Researcher: The target is a YCII-related domain-containing protein from Pseudomonadota.

Target sequence: MFVVLLTYTKPMDAVEAVRGIHREFLDRLYQQDILLASGPQIPKTGGVLIARGGRSKDELMDILREDPFYIQDMATYNIIEFDPVKHHAAIKDLL

Starting nanobody, numbered sequentially along the chain: QVQLQESGGGLVQAGDSLRLSCTTSGSTSNILAMGWFRQAPGEEREFGASIDYKGIKDYADSVKGRFTISRDNAKNTVYLQMNSLKAEDTAVYYCAAVVTSRSRPSDVTIYWGQGTQVTVSS

Folding the sequences together gives this model.
Amino acid sequence: MFVVLLTYTKPMDAVEAVRGIHREFLDRLYQQDILLASGPQIPKTGGVLIARGGRSKDELMDILREDPFYIQDMATYNIIEFDPVKHHAAIKDLL
Amino acid sequence: QVQLQESGGGLVQAGDSLRLSCTTSGSTSNILAMGWFRQAPGEEREFGASIDYKGIKDYADSVKGRFTISRDNAKNTVYLQMNSLKAEDTAVYYCAAVVTSRSRPSDVTIYWGQGTQVTVSS
């Protein structure tokens, strides 16, 4: 399972103006059952993606390199892989 | 360089509508997105709405359902239709364009218009 931490590297106004392209990219990842959740950090210094297991970290990074936010250097990406040894029963089949 | 010119601001009553326009000129072929931001007195500038090069629209929660962004590519113009205006919509409205380089996509710049005043009286 993966946590992806995005940290913005451009002014927030630029990030907000192009966020639609990023969200469209994420919608495709949801349709492919790659992502479980995503949203802005609180406070809004970046974003968080929660991704399913079954891929290597390198495979996930290759997918994320297609994100417009990655291509335009709107954010840096930190991928944390973890083993969800404990989890809520409701997400057992999403891991 | 990109130059932006806003128009359509003014003084209106609560419940009224206004349409803002933003015309772009200069090097317009690499615009990733255009948007409207607003700044009330003593507040930070805040996001209102955007439309990207694919036509995907995004809105702040405070204006969703009342404001509509649109684009006429033939006129190099982006519009903000503002319906059901409220006193809290009173602000200077700024057009913005986010531009990239074809040779360096990570080289992203935002350009601003001069702003147009929208005043909504109760």

Modeller: All structures and outcomes here are predictions rather than measurements, and real binding may differ.

Researcher: Evaluate changing the nanobody's Arg102 to Lys, Pro105 to Gly, Val108 to Phe and Ile110 to Leu in CDR3.

Modeller: It probably underperforms the start, which remains the template. Gly105 only grazes target Ile71, where proline packed. Phe108 trades target Gln72 for Lys10 and Ala14, Leu110 keeps the same partners, and position 102 makes no steady contact. Glycine may loosen the loop, but no change is isolated.

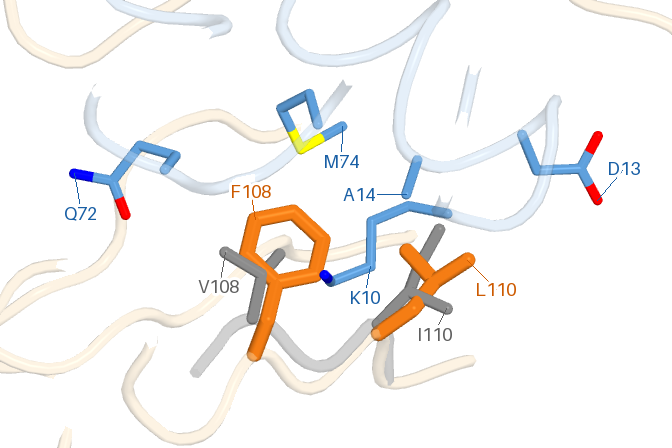
Val108 to Phe and Ile110 to Leu near target Lys10, Asp13 and Ala14, with old side chains gray, new ones orange and target residues blue. The close-ups each come from a single predicted structure, whose polar contacts are dashed; the text goes by what most predictions agree on, which may be fewer bonds.

Researcher: What's the binding outcome of Ser50 to Tyr, Ile56 to Thr, Ser106 to Asp and Ile110 to Phe?

Modeller: A large predicted reduction, with no reliable pose. In the template, CDR2's small Ser50 hydrogen-bonds to the backbone of target Ala17, so tyrosine may not fit. Asp106 could also be repelled by target Asp73.

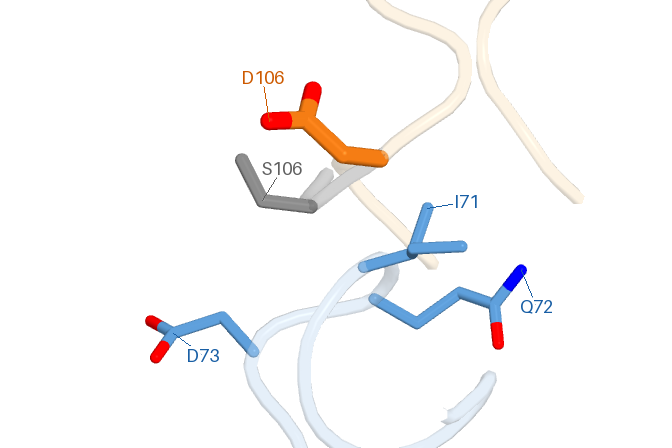
Ser106 to Asp, overlaid on the template's pose near target Ile71, Gln72 and Asp73.

Researcher: Would Leu32 to Ile, Asp58 to Tyr, Val98 to Phe and Ile110 to Phe compromise the hold?

Modeller: Yes, probably severely; the variant has no trustworthy placement. Tyrosine cannot replace the salt bridges from Asp58 to target Arg19 and Arg23. The phenylalanines may also crowd the helix around target Ala14, where Val98 and Ile110 fit.

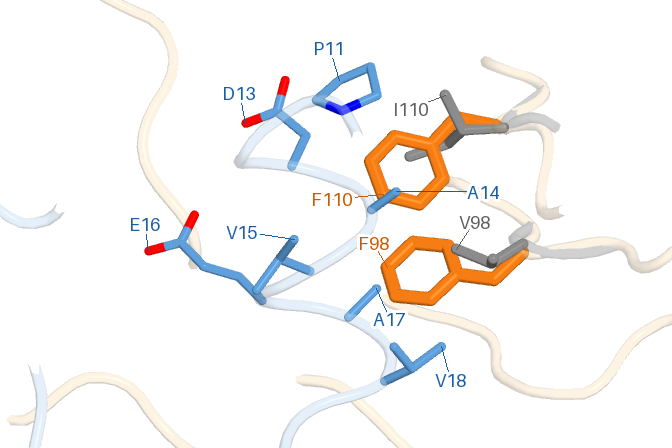
Val98 to Phe and Ile110 to Phe, overlaid on the template's pose near target Asp13, Ala14 and Val18.

Researcher: With Leu32 to Ile, Asp52 to Tyr, Tyr53 to Phe and Pro105 to Tyr, should we expect improvement?

Modeller: No, expect a decline. CDR1's Ile32 retains target Val18 and Gln72, while Tyr52 packs on Val18 and Ile21 without aspartate's hydrogen bond. Positions 53 and 105 lose target Ile21 and Ile71 respectively, and Lys54 loses its salt bridge to target Glu24.

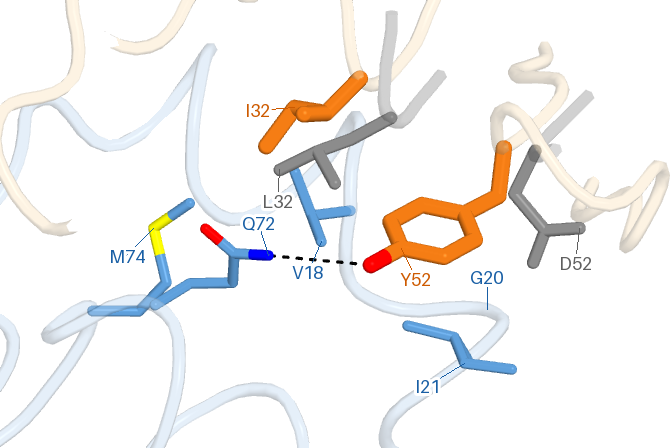
Leu32 to Ile and Asp52 to Tyr near target Val18, Ile21 and Gln72.

Researcher: Is the Lys57 to Thr variant worse at binding than the template?

Modeller: No, it is predicted to be equivalent, so the template stays. Neither residue at this CDR2 position steadily touches the target.

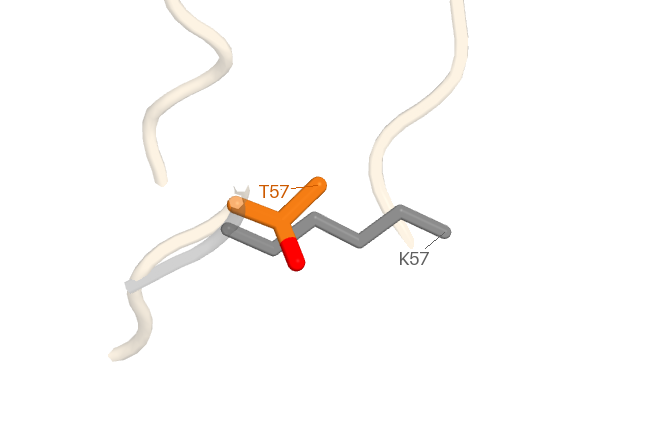
Lys57 to Thr, with no target residue close enough to draw.

Researcher: Evaluate Ile56 to Phe against the template.

Modeller: It probably matches the template and is not kept. Isoleucine lies against target Gly20 and Glu24, whereas the ring touches only Glu24, so extra bulk seems to add nothing.

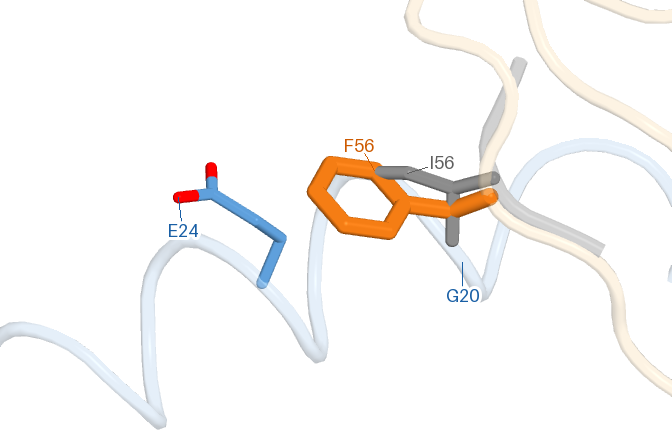
Ile56 to Phe beside target Gly20 and Glu24.

Researcher: What comes of Leu32 to Ile, Ala33 to Ile, Val98 to Phe and Val108 to Ile?

Modeller: A large predicted reduction, without a dependable pose. The template's Leu32, Ala33 and Val98 all meet target Val18, so added bulk and branching may overfill that shared space.

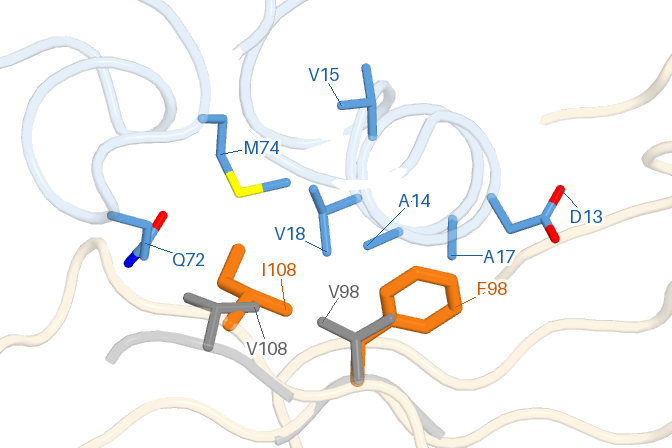
Val108 to Ile and Val98 to Phe, overlaid on the template's pose near target Ala14, Val18 and Met74.

Researcher: Would Leu32 to Lys, Ile56 to Trp, Pro105 to Glu and Ile110 to Met weaken the hold?

Modeller: Yes, probably greatly, and the docking becomes uncertain. Charges replace nonpolar side chains that rested on target Val18 and Ile71, and burying them would plausibly be costly.

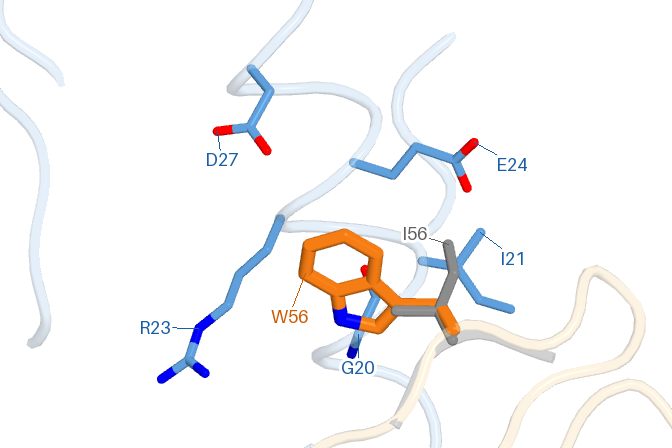
Ile56 to Trp near target Gly20, Arg23 and Glu24.

Researcher: If we introduce Leu32 to Arg, Ser50 to Gly, Ile56 to Val and Pro105 to Ser, should the binder improve?

Modeller: No, expect a steep decline, with no credible pose. Arginine brings charge beside target Val18, while the other changes shrink side chains that touched the target. Any of them could contribute.

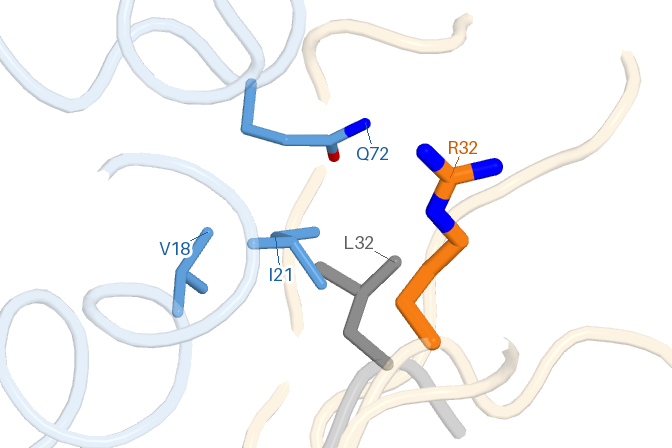
Leu32 to Arg near target Val18, Ile21 and Gln72.

Researcher: Is Tyr53 to Trp worse than the template?

Modeller: No, it is modelled as equivalent and is not carried forward. Either CDR2 ring rests on target Ile21, which apparently accepts both.

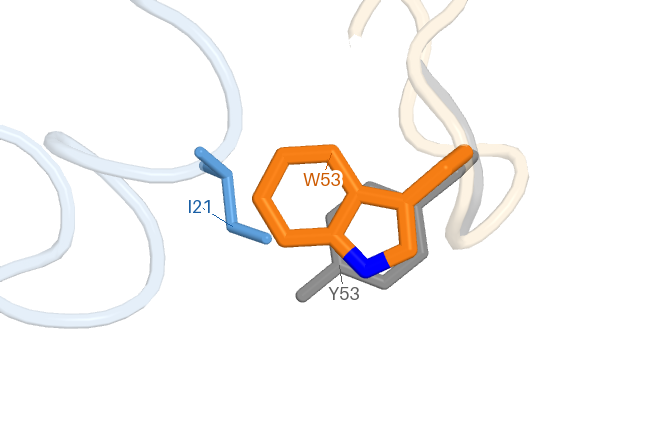
Tyr53 to Trp beside target Ile21.

Researcher: Evaluate Asp52 to Ala against the template.

Modeller: It probably outperforms the template, and replaces it. Aspartate packed on target Ile21 and hydrogen-bonded to its backbone. Alanine only brushes that residue, but the binder's Ile56 now reaches it. Removing a charge beside a hydrophobic side chain may be worth more than the hydrogen bond.

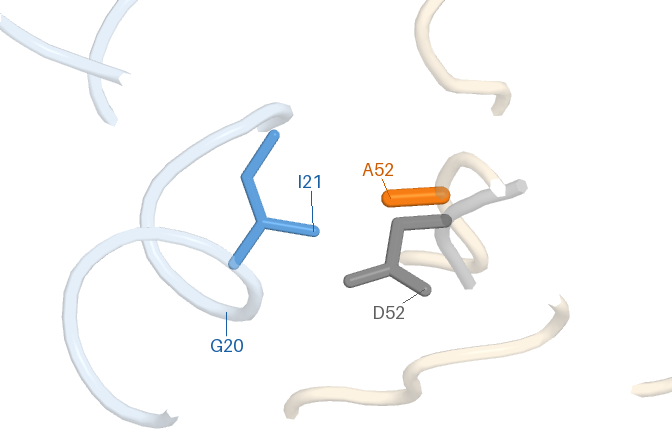
Asp52 to Ala near target Gly20 and Ile21.

Researcher: What's the outcome of Ala52 to Ile, Ile56 to Leu, Tyr59 to Ala and Thr100 to Tyr?

Modeller: A large predicted reduction. Ile52 gains packing on target Val18, Gly20 and Ile21, Leu56 keeps the same partners, and position 59 has no steady contact. In CDR3, Tyr100 loses threonine's hydrogen bond to target Gln72. That loss or crowding at 52 may outweigh the added packing.

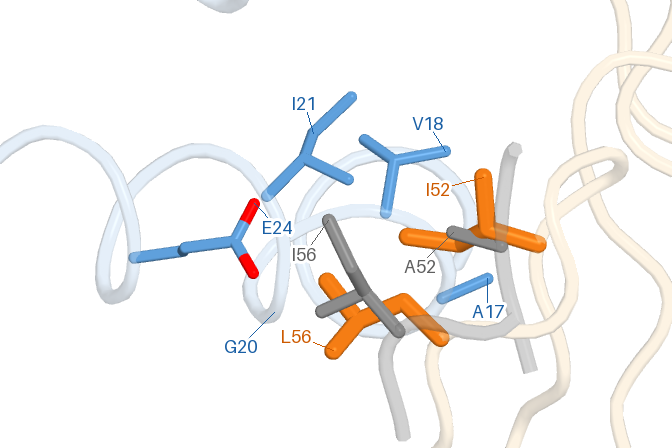
Ile56 to Leu and Ala52 to Ile near target Val18, Gly20, Ile21 and Glu24.

Researcher: Would Lys54 to Arg, Gly55 to Asp, Ser103 to Thr and Thr109 to Ser compromise the hold?

Modeller: Unlikely; the predicted hold tightens, and this becomes the template. Lys54 had no steady contact in the previous template, whereas arginine forms a salt bridge with target Glu24, despite lying near target Arg28. The other changes make no lasting contact, so the bridge is a plausible but unisolated cause.

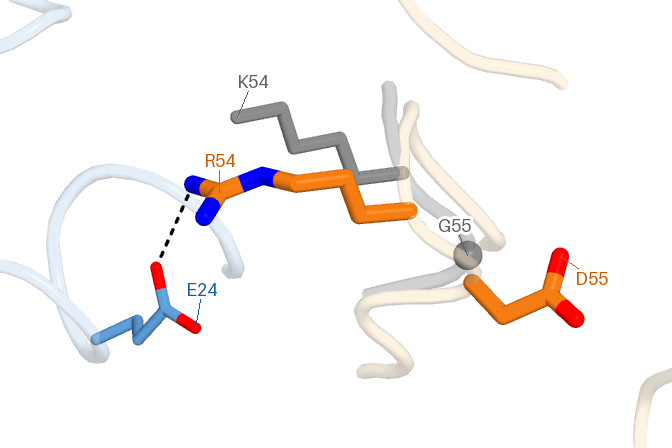
Lys54 to Arg and Gly55 to Asp near target Glu24.

Researcher: Should we expect Arg102 to Pro to improve the binder?

Modeller: No, expect no meaningful change, and the template stands. Neither side chain engages the target, and the loop appears to tolerate proline.

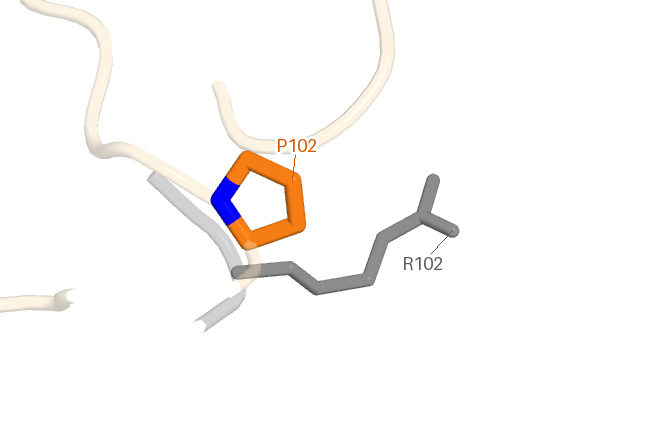
Arg102 to Pro, with no target residue within drawing range.

Researcher: Is the variant with Ala52 to Tyr, Tyr53 to Asp, Ile56 to Arg and Asp58 to Asn worse?

Modeller: Yes, it is predicted to be far worse. Tyr52 hydrogen-bonds to target Glu24 and Arg56 forms a salt bridge with it, but Arg54 loses its own. Positions 53 and 56 give up target Ile21, and Asp53 puts negative charge near Glu24. Asn58 reduces the salt bridge with target Arg23 to a hydrogen bond.

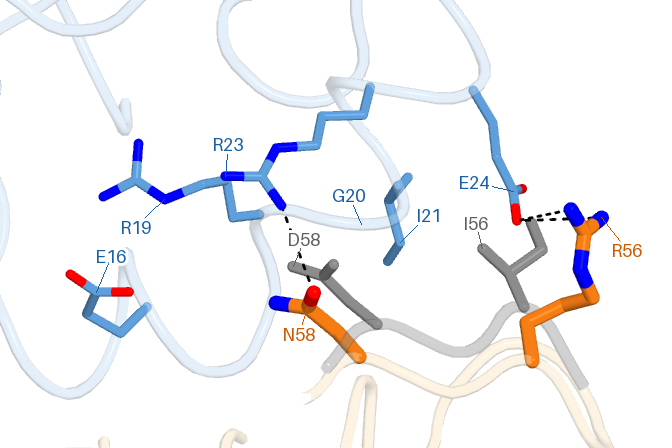
Asp58 to Asn and Ile56 to Arg near target Arg19, Arg23 and Glu24.

Researcher: Evaluate Ala33 to Leu, Met34 to Val, Lys57 to Thr and Arg102 to Pro.

Modeller: It probably outperforms the template, and all four changes carry forward. Leu33 packs on target Ala17 and Val18, which alanine only skimmed; the others make no steady contact. Elsewhere, Ser50 lets go of target Ala17 and framework Phe47 reaches it, while the backbones of Tyr59 and Ser106 gain hydrogen bonds to target Arg19 and Ile71 respectively. The changes at 57 and 102 were neutral alone, which suggests Leu33, though Val34 may contribute.

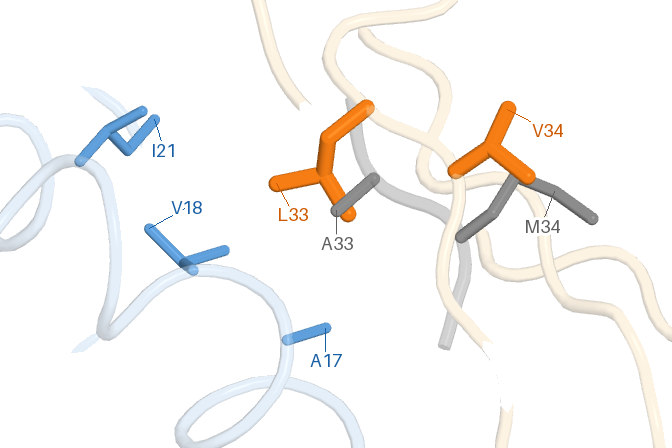
Ala33 to Leu and Met34 to Val near target Ala17, Val18 and Ile21.

Researcher: What's the binding outcome of Ser106 to Val?

Modeller: A large predicted reduction. The backbone hydrogen bond to target Ile71 disappears, and valine lies against target Asp73 instead. Its branched side chain may shift CDR3 out of position.

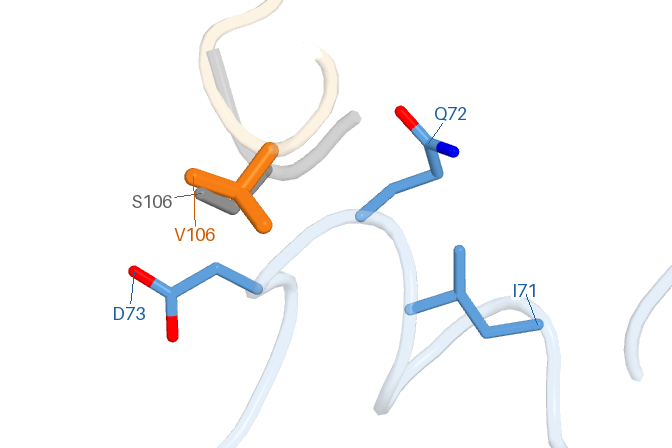
Ser106 to Val near target Ile71, Gln72 and Asp73.

Researcher: Which design is best overall?

Modeller: The template carrying Ala33 to Leu, Met34 to Val, Asp52 to Ala, Lys54 to Arg, Gly55 to Asp, Lys57 to Thr, Arg102 to Pro, Ser103 to Thr and Thr109 to Ser. It is predicted to be far better than the start, with a confidently modelled interface.

Its sequence: QVQLQESGGGLVQAGDSLRLSCTTSGSTSNILLVGWFRQAPGEEREFGASIAYRDITDYADSVKGRFTISRDNAKNTVYLQMNSLKAEDTAVYYCAAVVTSPTRPSDVSIYWGQGTQVTVSS

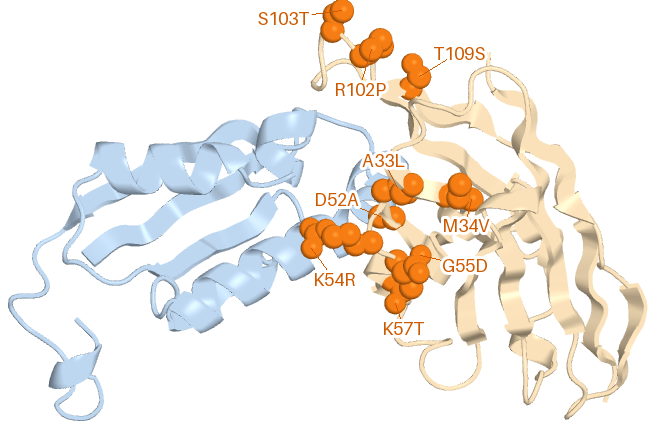
The final complex, with the target pale blue, the binder pale orange and side chains that differ from the start as orange spheres.

Researcher: What does this target want from a binder?

Modeller: The predictions favor nonpolar cover over the target's helical Ala17, Val18 and Ile21, supplied by the binder's Leu32, Leu33, an aromatic ring at 53 and Ile56, with a small, uncharged residue at 52. Framework Phe37, Phe47 and Trp112, with Ile110, extend the packing over target Asp13 to Ala17.

Beside that patch, they favor complementary charges: Asp58 for target Arg19 and Arg23, and Arg54 for target Glu24. In CDR3, they favor Val108 against target Gln72 and Met74, and serine at 106, whose backbone bonds to target Ile71.

They disfavor valine at 106. Charges at 32, bulk at 52 and phenylalanine at 98 or 110 also look worth avoiding, though these appear only alongside other changes.